The target is a VapC family toxin from a bacterial type II toxin-antitoxin system.

Target sequence: MRYLLDTHTLLWWIDGQPLSEEANKVLEDFGNDVLVSVVSRWEISIKESKGRLQPPSDLPELIADSGFDVLPVRWAHARRISELPPHHLDPFDRMLVAQAMEESCVILSRDPHLGAYDVDVVRA

Starting nanobody (VHH): QLQLVESGGGLVQAGGSLRLSCTASGSVSVWGWFRQGPGKEREFVAYIIIFVGRTYYADSVKGRFTISRDNAKNTLYLQMNSLKSEDTAVYYCAAGPSLARSFHVWGKGTRVTVSS

A model of the two together, with the target as the first chain:
Amino acid sequence: MRYLLDTHTLLWWIDGQPLSEEANKVLEDFGNDVLVSVVSRWEISIKESKGRLQPPSDLPELIADSGFDVLPVRWAHARRISELPPHHLDPFDRMLVAQAMEESCVILSRDPHLGAYDVDVVRA
Amino acid sequence: QLQLVESGGGLVQAGGSLRLSCTASGSVSVWGWFRQGPGKEREFVAYIIIFVGRTYYADSVKGRFTISRDNAKNTLYLQMNSLKSEDTAVYYCAAGPSLARSFHVWGKGTRVTVSS
Repeated sequence: MRYLLDTHTLLWWIDGQPLSEEANKVLEDFGNDVLVSVVSRWEISIKESKGRLQPPSDLPELIADSGFDVLPVRWAHARRISELPPHHLDPFDRMLVAQAMEESCVILSRDPHLGAYDVDVVRA
Repeated sequence: QLQLVESGGGLVQAGGSLRLSCTASGSVSVWGWFRQGPGKEREFVAYIIIFVGRTYYADSVKGRFTISRDNAKNTLYLQMNSLKSEDTAVYYCAAGPSLARSFHVWGKGTRVTVSS
């Protein structure tokens, strides 16, 4: 099964916060493909520039050591955004939804706004 | 409401040492220090991710500053050694309940002046 972490779920995983029982089962099963989008790194960079977040300097190593793969943005992901309903204006969330649709991923998230889109969500 | 209180600032000669303290009124998950020098933007100094015990430092202070905590006193420390005049700043303690919501609570700051 392929899973895509949203930005908040990635950050909670990094800081060791407890996730839901279902999310922990997903992340503990090494048969699952767990993806981290470069869009989340982009969102983190914006928060960093505003002084609201200081990412760990070893974030790429933490992701790699966890067996997570980085998902780049592809042309097909960007194109799919035009097909999304105009529910939410957050461009980072819209790109994550587009990537999840195109890559057939289930999203791990606590964001209730994702329920408005045609994607599967596991509550993190 | 989480509150942070810094102490330990003062005047110190270059090459000297100083220890800052920050006491929290409640639980924190990400806890650290920032500083703002005269006429400069506020900059990151050091932080710790409590649950995993990982520490991170700005390049300008690596090897000279050490962040640590005392769980019993709910207190964060910044040990500053080999101080330089460029370390002169107001030092702020900052914290949050998670990395996603980090650095939403700030102390009022404690001044450190390093004289040559």

All structures and binding outcomes here are computed predictions, with nothing measured at the bench.

## Round 1: p.Pro97Gly

Binder Pro97 (numbering runs sequentially along each chain) sits in CDR3, where its backbone hydrogen bonds to target Gln17. For p.Pro97Gly, predicted binding to the target is much lower, and the binder cannot be placed reliably. Proline restricts the backbone while glycine frees it, so the loop probably loses a shape it needs.

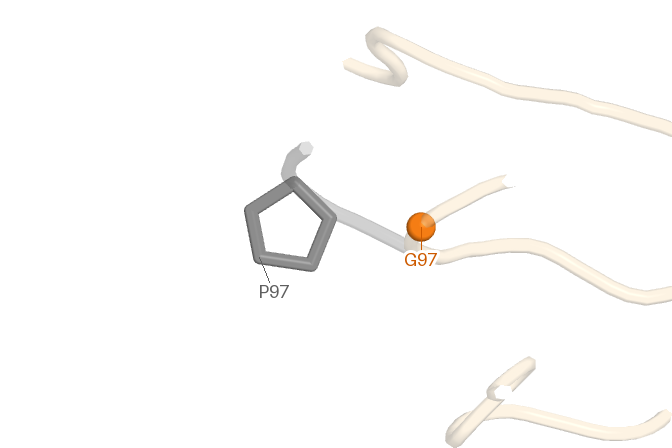
The p.Pro97Gly variant on the earlier pose, with the old residue gray and the new one orange; target residues, blue in other close-ups, are too distant to appear. In every panel, a dashed line is a polar contact in that particular model; the description keeps to bonds found in a majority of the models.

## Round 2: p.Ser102Lys

Further along CDR3, Ser102 grazes target loop residues Arg52 and Leu53. After p.Ser102Lys, modelled binding deteriorates sharply. No dependable complex emerges, perhaps because lysine is too long for this spot and brings a positive charge near target Arg52.

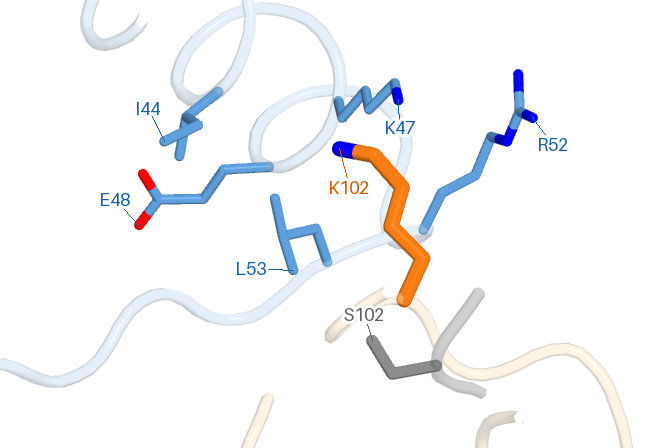
The p.Ser102Lys variant on the earlier pose, near target Lys47, Glu48, Arg52 and Leu53.

## Round 3: p.Ala100Ile

Binder Ala100, also in CDR3, rests against Leu11 on a target helix. With p.Ala100Ile, predicted binding deteriorates versus the best design so far, which is still the start. The new contacts are uncertain. Isoleucine is a reasonable chemical partner for leucine, so its bulk is the likelier problem.

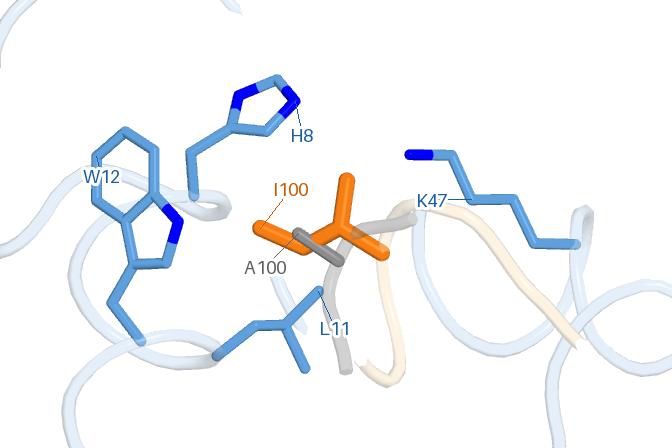
The p.Ala100Ile edit with target His8, Leu11, Trp12 and Lys47.

## Round 4: p.Val52Asp

In CDR2, Val52 lightly contacts target Ile14, Asp15 and Gly16. The takeaway for p.Val52Asp is that expected binding drops. The variant has no well-defined placement, and repulsion between the new carboxylate and target Asp15 is a plausible cause.

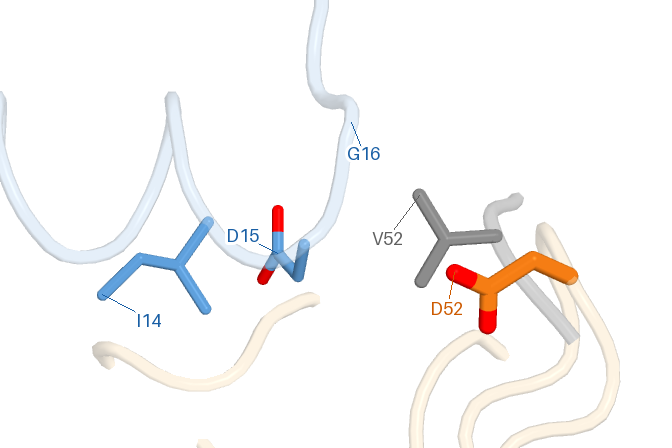
The p.Val52Asp edit beside target Ile14, Asp15 and Gly16.

## Round 5: p.Ser102Val

This edit puts a hydrophobic side chain where binder Ser102 skims target Arg52 and Leu53. For p.Ser102Val, computed binding is far lower, with no trustworthy docking geometry. Valine is uncharged, so crowding would explain both this result and the lysine one better than charge alone.

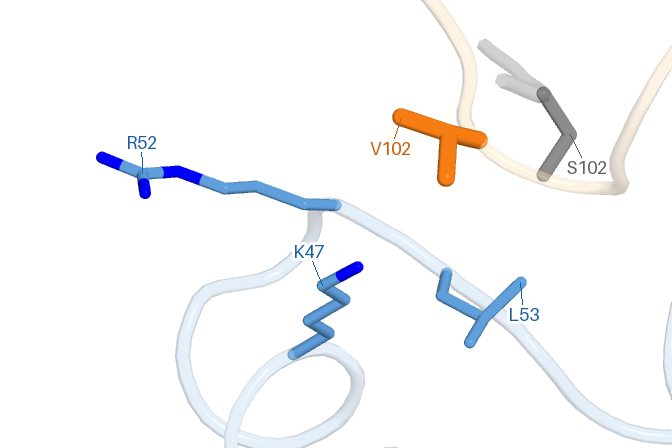
The p.Ser102Val edit with target Lys47, Arg52 and Leu53.

## Round 6: p.Leu99Phe + p.Phe103Tyr

In CDR3, Leu99 nestles among target Leu11, Ile14, Asp15 and Pro56, and its backbone hydrogen bonds to Asp15. Binder Phe103 only brushes target Arg52 and Gln54. After p.Leu99Phe + p.Phe103Tyr, predicted binding deteriorates severely, and the arrangement of the chains becomes uncertain. A phenyl ring may not fit the leucine's niche, but this round cannot separate the two edits.

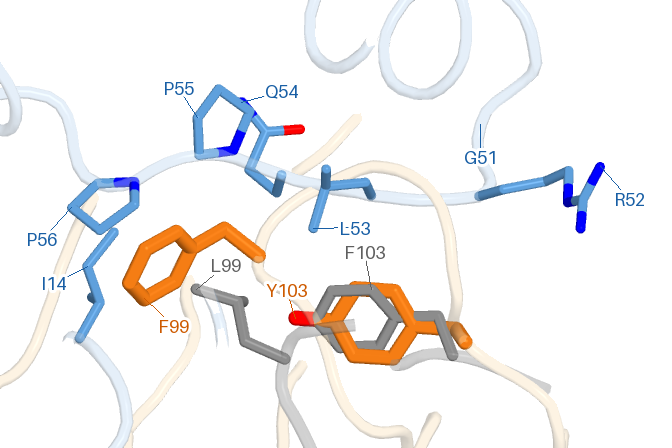
The p.Leu99Phe + p.Phe103Tyr variant on the earlier pose, with target Ile14 and the stretch from Gly51 to Pro56.

## Round 7: p.Ser102Asp

Here an acid replaces binder Ser102, at the edge of target Arg52 and Leu53. With p.Ser102Asp, modelled binding falls far below the best design so far. You might hope for a salt bridge to the arginine, but there is no reliable complex to support one. Positive, neutral and negative replacements have now all lost, and each is larger than serine, which suggests limited room.

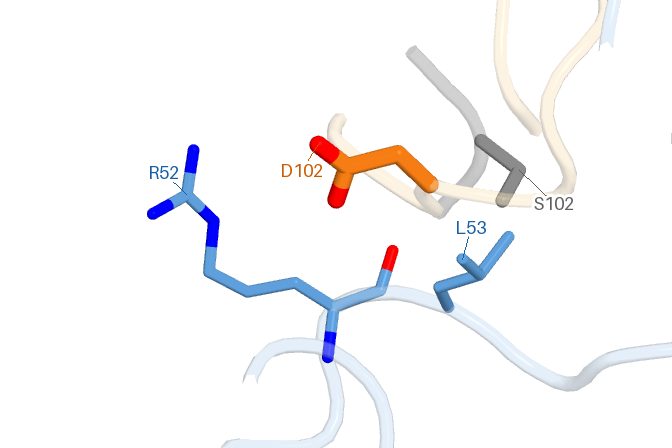
The p.Ser102Asp variant on the earlier pose, beside target Arg52 and Leu53.

## Round 8: p.Ile49Leu

Binder Ile49, in CDR2, lies against Asp15 on the target helix. The takeaway for p.Ile49Leu is that predicted binding improves, making this the best design so far. Leu49 meets the same aspartate, so the contacts alone don't explain the gain. Moving the side chain's branch away from the backbone may ease the fit.

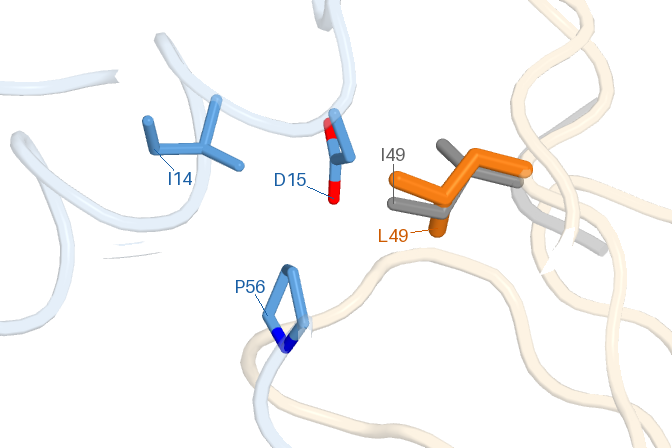
The p.Ile49Leu edit with target Ile14, Asp15 and Pro56.

## Round 9: p.Tyr56Lys + p.Leu99Asp

At the end of CDR2, Tyr56 leans on target loop residues Pro56 and Asp58 and hydrogen bonds to the latter. Binder Leu99 still sits between the target's helix and its Pro56. For p.Tyr56Lys + p.Leu99Asp, expected binding is much lower, and no clear binding mode remains. Burying an acid beside target Asp15 is probably costly, though losing the tyrosine could matter as much.

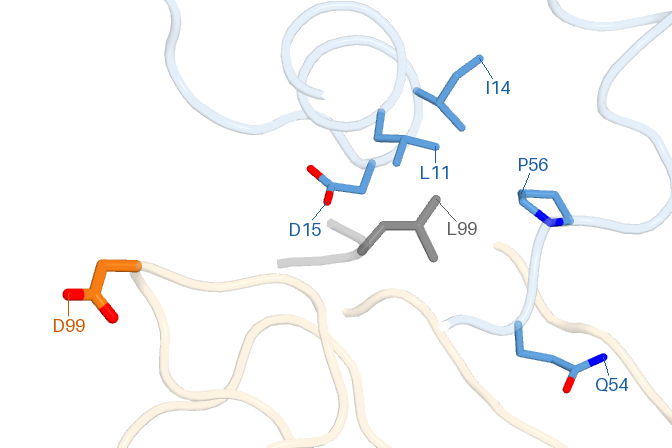
The p.Leu99Asp edit on the earlier pose, among target Leu11, Ile14, Asp15, Gln54 and Pro56.

## Round 10: p.Phe103Tyr

In the Leu49 design, binder Phe103 presses against target Gln54. After p.Phe103Tyr alone, computed binding deteriorates. The tyrosine keeps no consistent contact with the target, possibly because accommodating its hydroxyl shifts the ring.

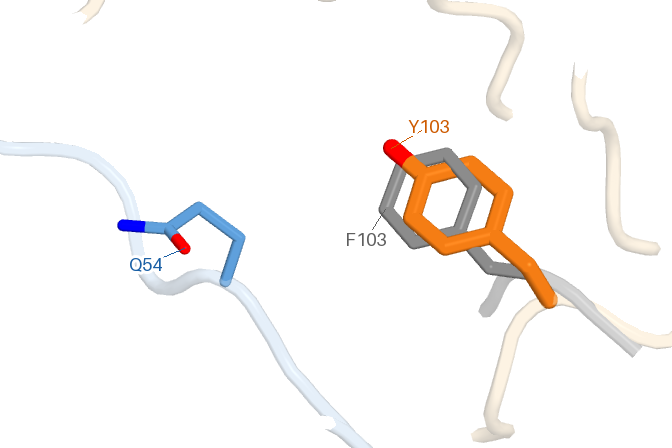
The p.Phe103Tyr edit with target Gln54.

## Round 11: p.Phe51Asn

In CDR2, Phe51 covers target Gly16 and Gln17, just past the helix. With p.Phe51Asn, predicted binding improves over the best design so far, and the edit is carried forward alongside Leu49. Asn51 keeps the contact with target Gly16 but loses Gln17. A small amide may suit this polar stretch of loop better than a large hydrophobic ring.

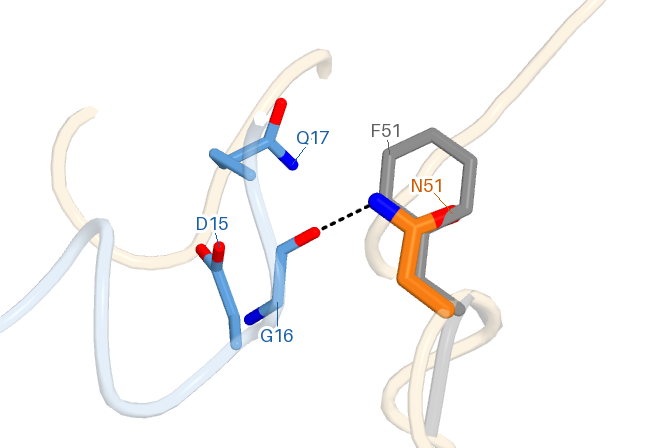
The p.Phe51Asn edit beside target Asp15, Gly16 and Gln17.

## Round 12: p.Leu99Pro

Binder Leu99 contacts target Leu11, Ile14, Asp15 and Pro56, with its backbone hydrogen bond to Asp15 intact. The takeaway for p.Leu99Pro is a large loss of predicted binding, with no convincing placement on the target. Proline lacks both a backbone NH and leucine's reach, so it probably sacrifices the hydrogen bond and the hydrophobic fit together.

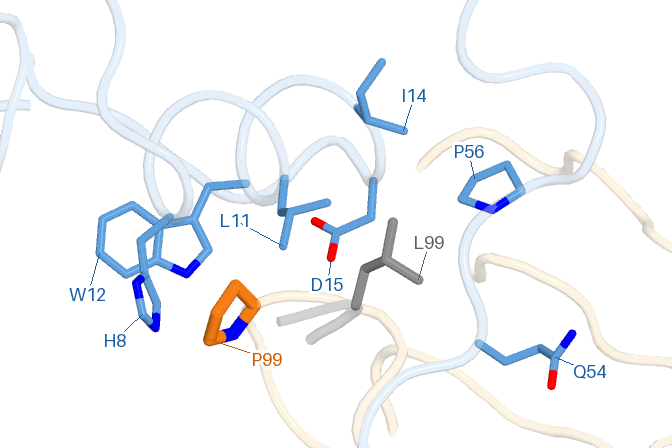
The p.Leu99Pro variant on the earlier pose, with target residues including Leu11, Ile14, Asp15 and Pro56.

## Round 13: p.Ala100Ile

With Leu49 and Asn51 in place, binder Ala100 touches target His8 as well as Leu11. For p.Ala100Ile in this background, modelled binding is far lower. The complex is again poorly defined, consistent with a gap against the helix that takes a methyl group and little more.

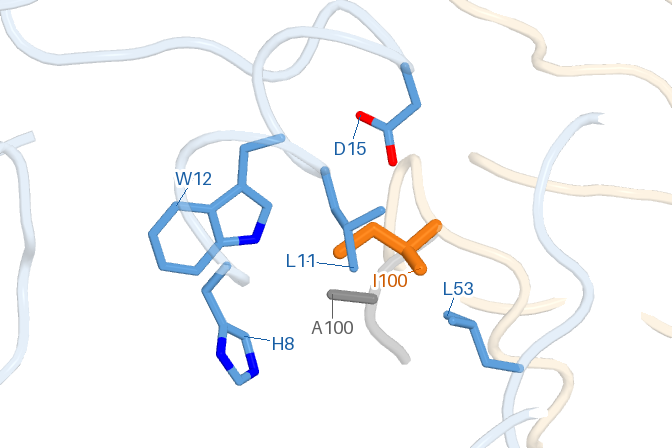
The p.Ala100Ile variant on the earlier pose, with target His8, Leu11, Trp12, Asp15 and Leu53.

## Round 14: p.Arg54Pro

In CDR2, Arg54 hydrogen bonds to the backbone of target Ile14 and lies along target Leu62. After p.Arg54Pro, expected binding deteriorates steeply, leaving the binder's position unresolved. Proline presumably cannot reach both partners, and it may also distort the loop.

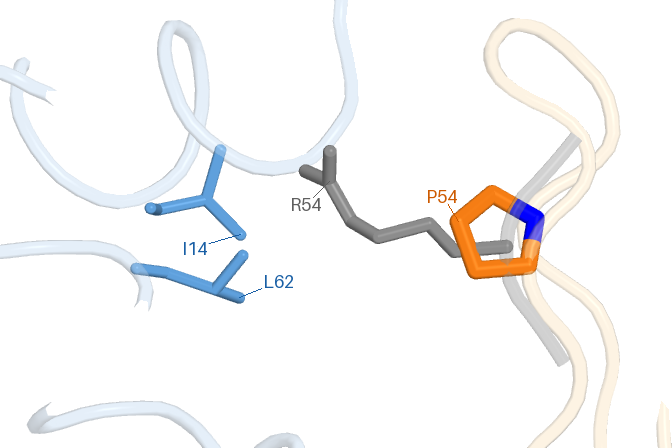
The p.Arg54Pro edit with target Ile14 and Leu62.

## Round 15: p.Arg101Glu + p.Ser102Gly

In CDR3, Arg101 has no persistent target contact, while Ser102 brushes target Arg52, Leu53 and Gln54. With p.Arg101Glu + p.Ser102Gly, predicted binding improves over the best design so far, and both edits are kept.

Glu101 now grazes target His8 and Arg52, and Gly102 just reaches that arginine. Nearby, binder Ala100 gains contact with target Trp12, while binder Leu99 loses target Ile14. The charge reversal may suit Arg52, and glycine may give the loop room to resettle, but neither edit can be credited alone.

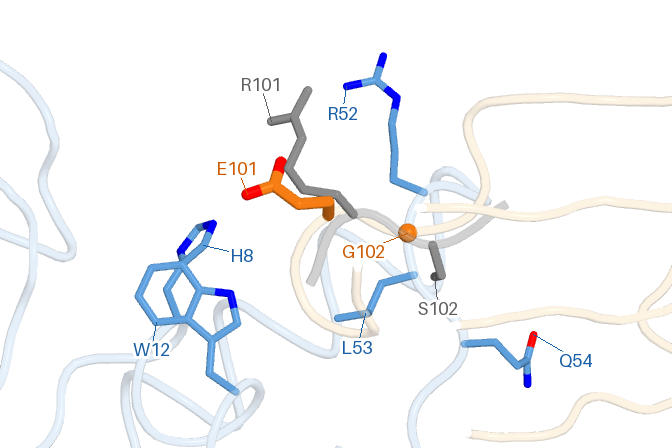
The p.Arg101Glu + p.Ser102Gly edits with target His8, Trp12, Arg52, Leu53 and Gln54.

## Round 16: p.Tyr56Val + p.Ser98Leu

Binder Tyr56 still rests on target Pro56 and Asp58, hydrogen bonding to the aspartate, and binder Ser98 sits against target Gln17. The takeaway for p.Tyr56Val + p.Ser98Leu is that computed binding drops heavily, with no reliable interface to inspect. Valine cannot supply the tyrosine's hydrogen bond, and leucine may crowd Gln17. Either or both could be responsible.

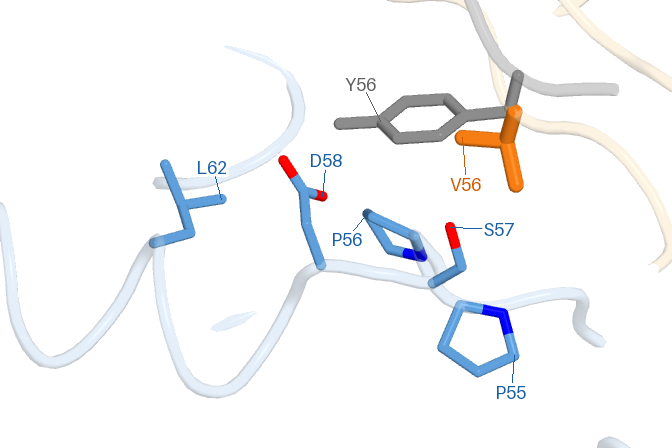
The p.Tyr56Val edit with target Pro55, Pro56, Ser57, Asp58 and Leu62.

## Round 17: p.Trp31Met + p.Ile50Trp

Neither Trp31 at the end of CDR1 nor Ile50 in CDR2 touches the target consistently. For p.Trp31Met + p.Ile50Trp, predicted binding is lower, so the pair is dropped. The replacements make no lasting target contacts either, which leaves the loss unexplained. An indirect effect on loop shape is possible.

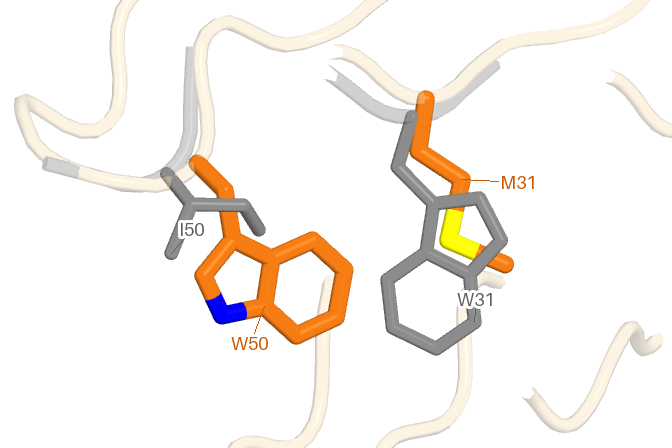
The p.Trp31Met + p.Ile50Trp edits, with no target residue near enough to draw.

## The best design and what this target wants

The round 15 design ranks highest, carrying p.Ile49Leu + p.Phe51Asn + p.Arg101Glu + p.Ser102Gly. Its predicted binding is far better than the start's, and its interface is modelled with confidence.

Final sequence: QLQLVESGGGLVQAGGSLRLSCTASGSVSVWGWFRQGPGKEREFVAYILINVGRTYYADSVKGRFTISRDNAKNTLYLQMNSLKSEDTAVYYCAAGPSLAEGFHVWGKGTRVTVSS

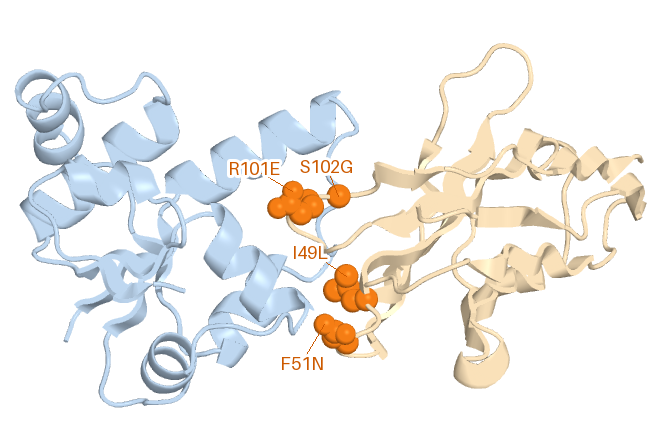
The whole final complex, with the target pale blue, the binder pale orange and side chains that differ from the start as orange spheres.

The predictions favor a binder that spans the target's His8 to Asp15 helix and its Arg52 to Asp58 loop. In CDR3, that means leucine at 99, which ends up against target Leu11, Asp15, Leu53 and Pro56, and a small alanine at 100 against target His8, Leu11 and Trp12. They also favor a rigid Pro97, phenylalanine at 103, and the acidic Glu101 paired with Gly102.

Around CDR2, the preferred residues are leucine at 49 against target Asp15 and a compact, polar asparagine at 51, which hydrogen bonds to the backbone of target Gly16 in the final model. The binder's long Arg54 and aromatic Tyr56 hydrogen bond to target Ile14 and Asp58, respectively. Binder Phe44 and Tyr47 hold target Gln54, and binder Ser29 hydrogen bonds to target Gln17, though none of these three was varied.

On the binder, the predictions argue against extra bulk at 100 or 102, an acid at 52, glycine at 97, and proline at 54 or 99.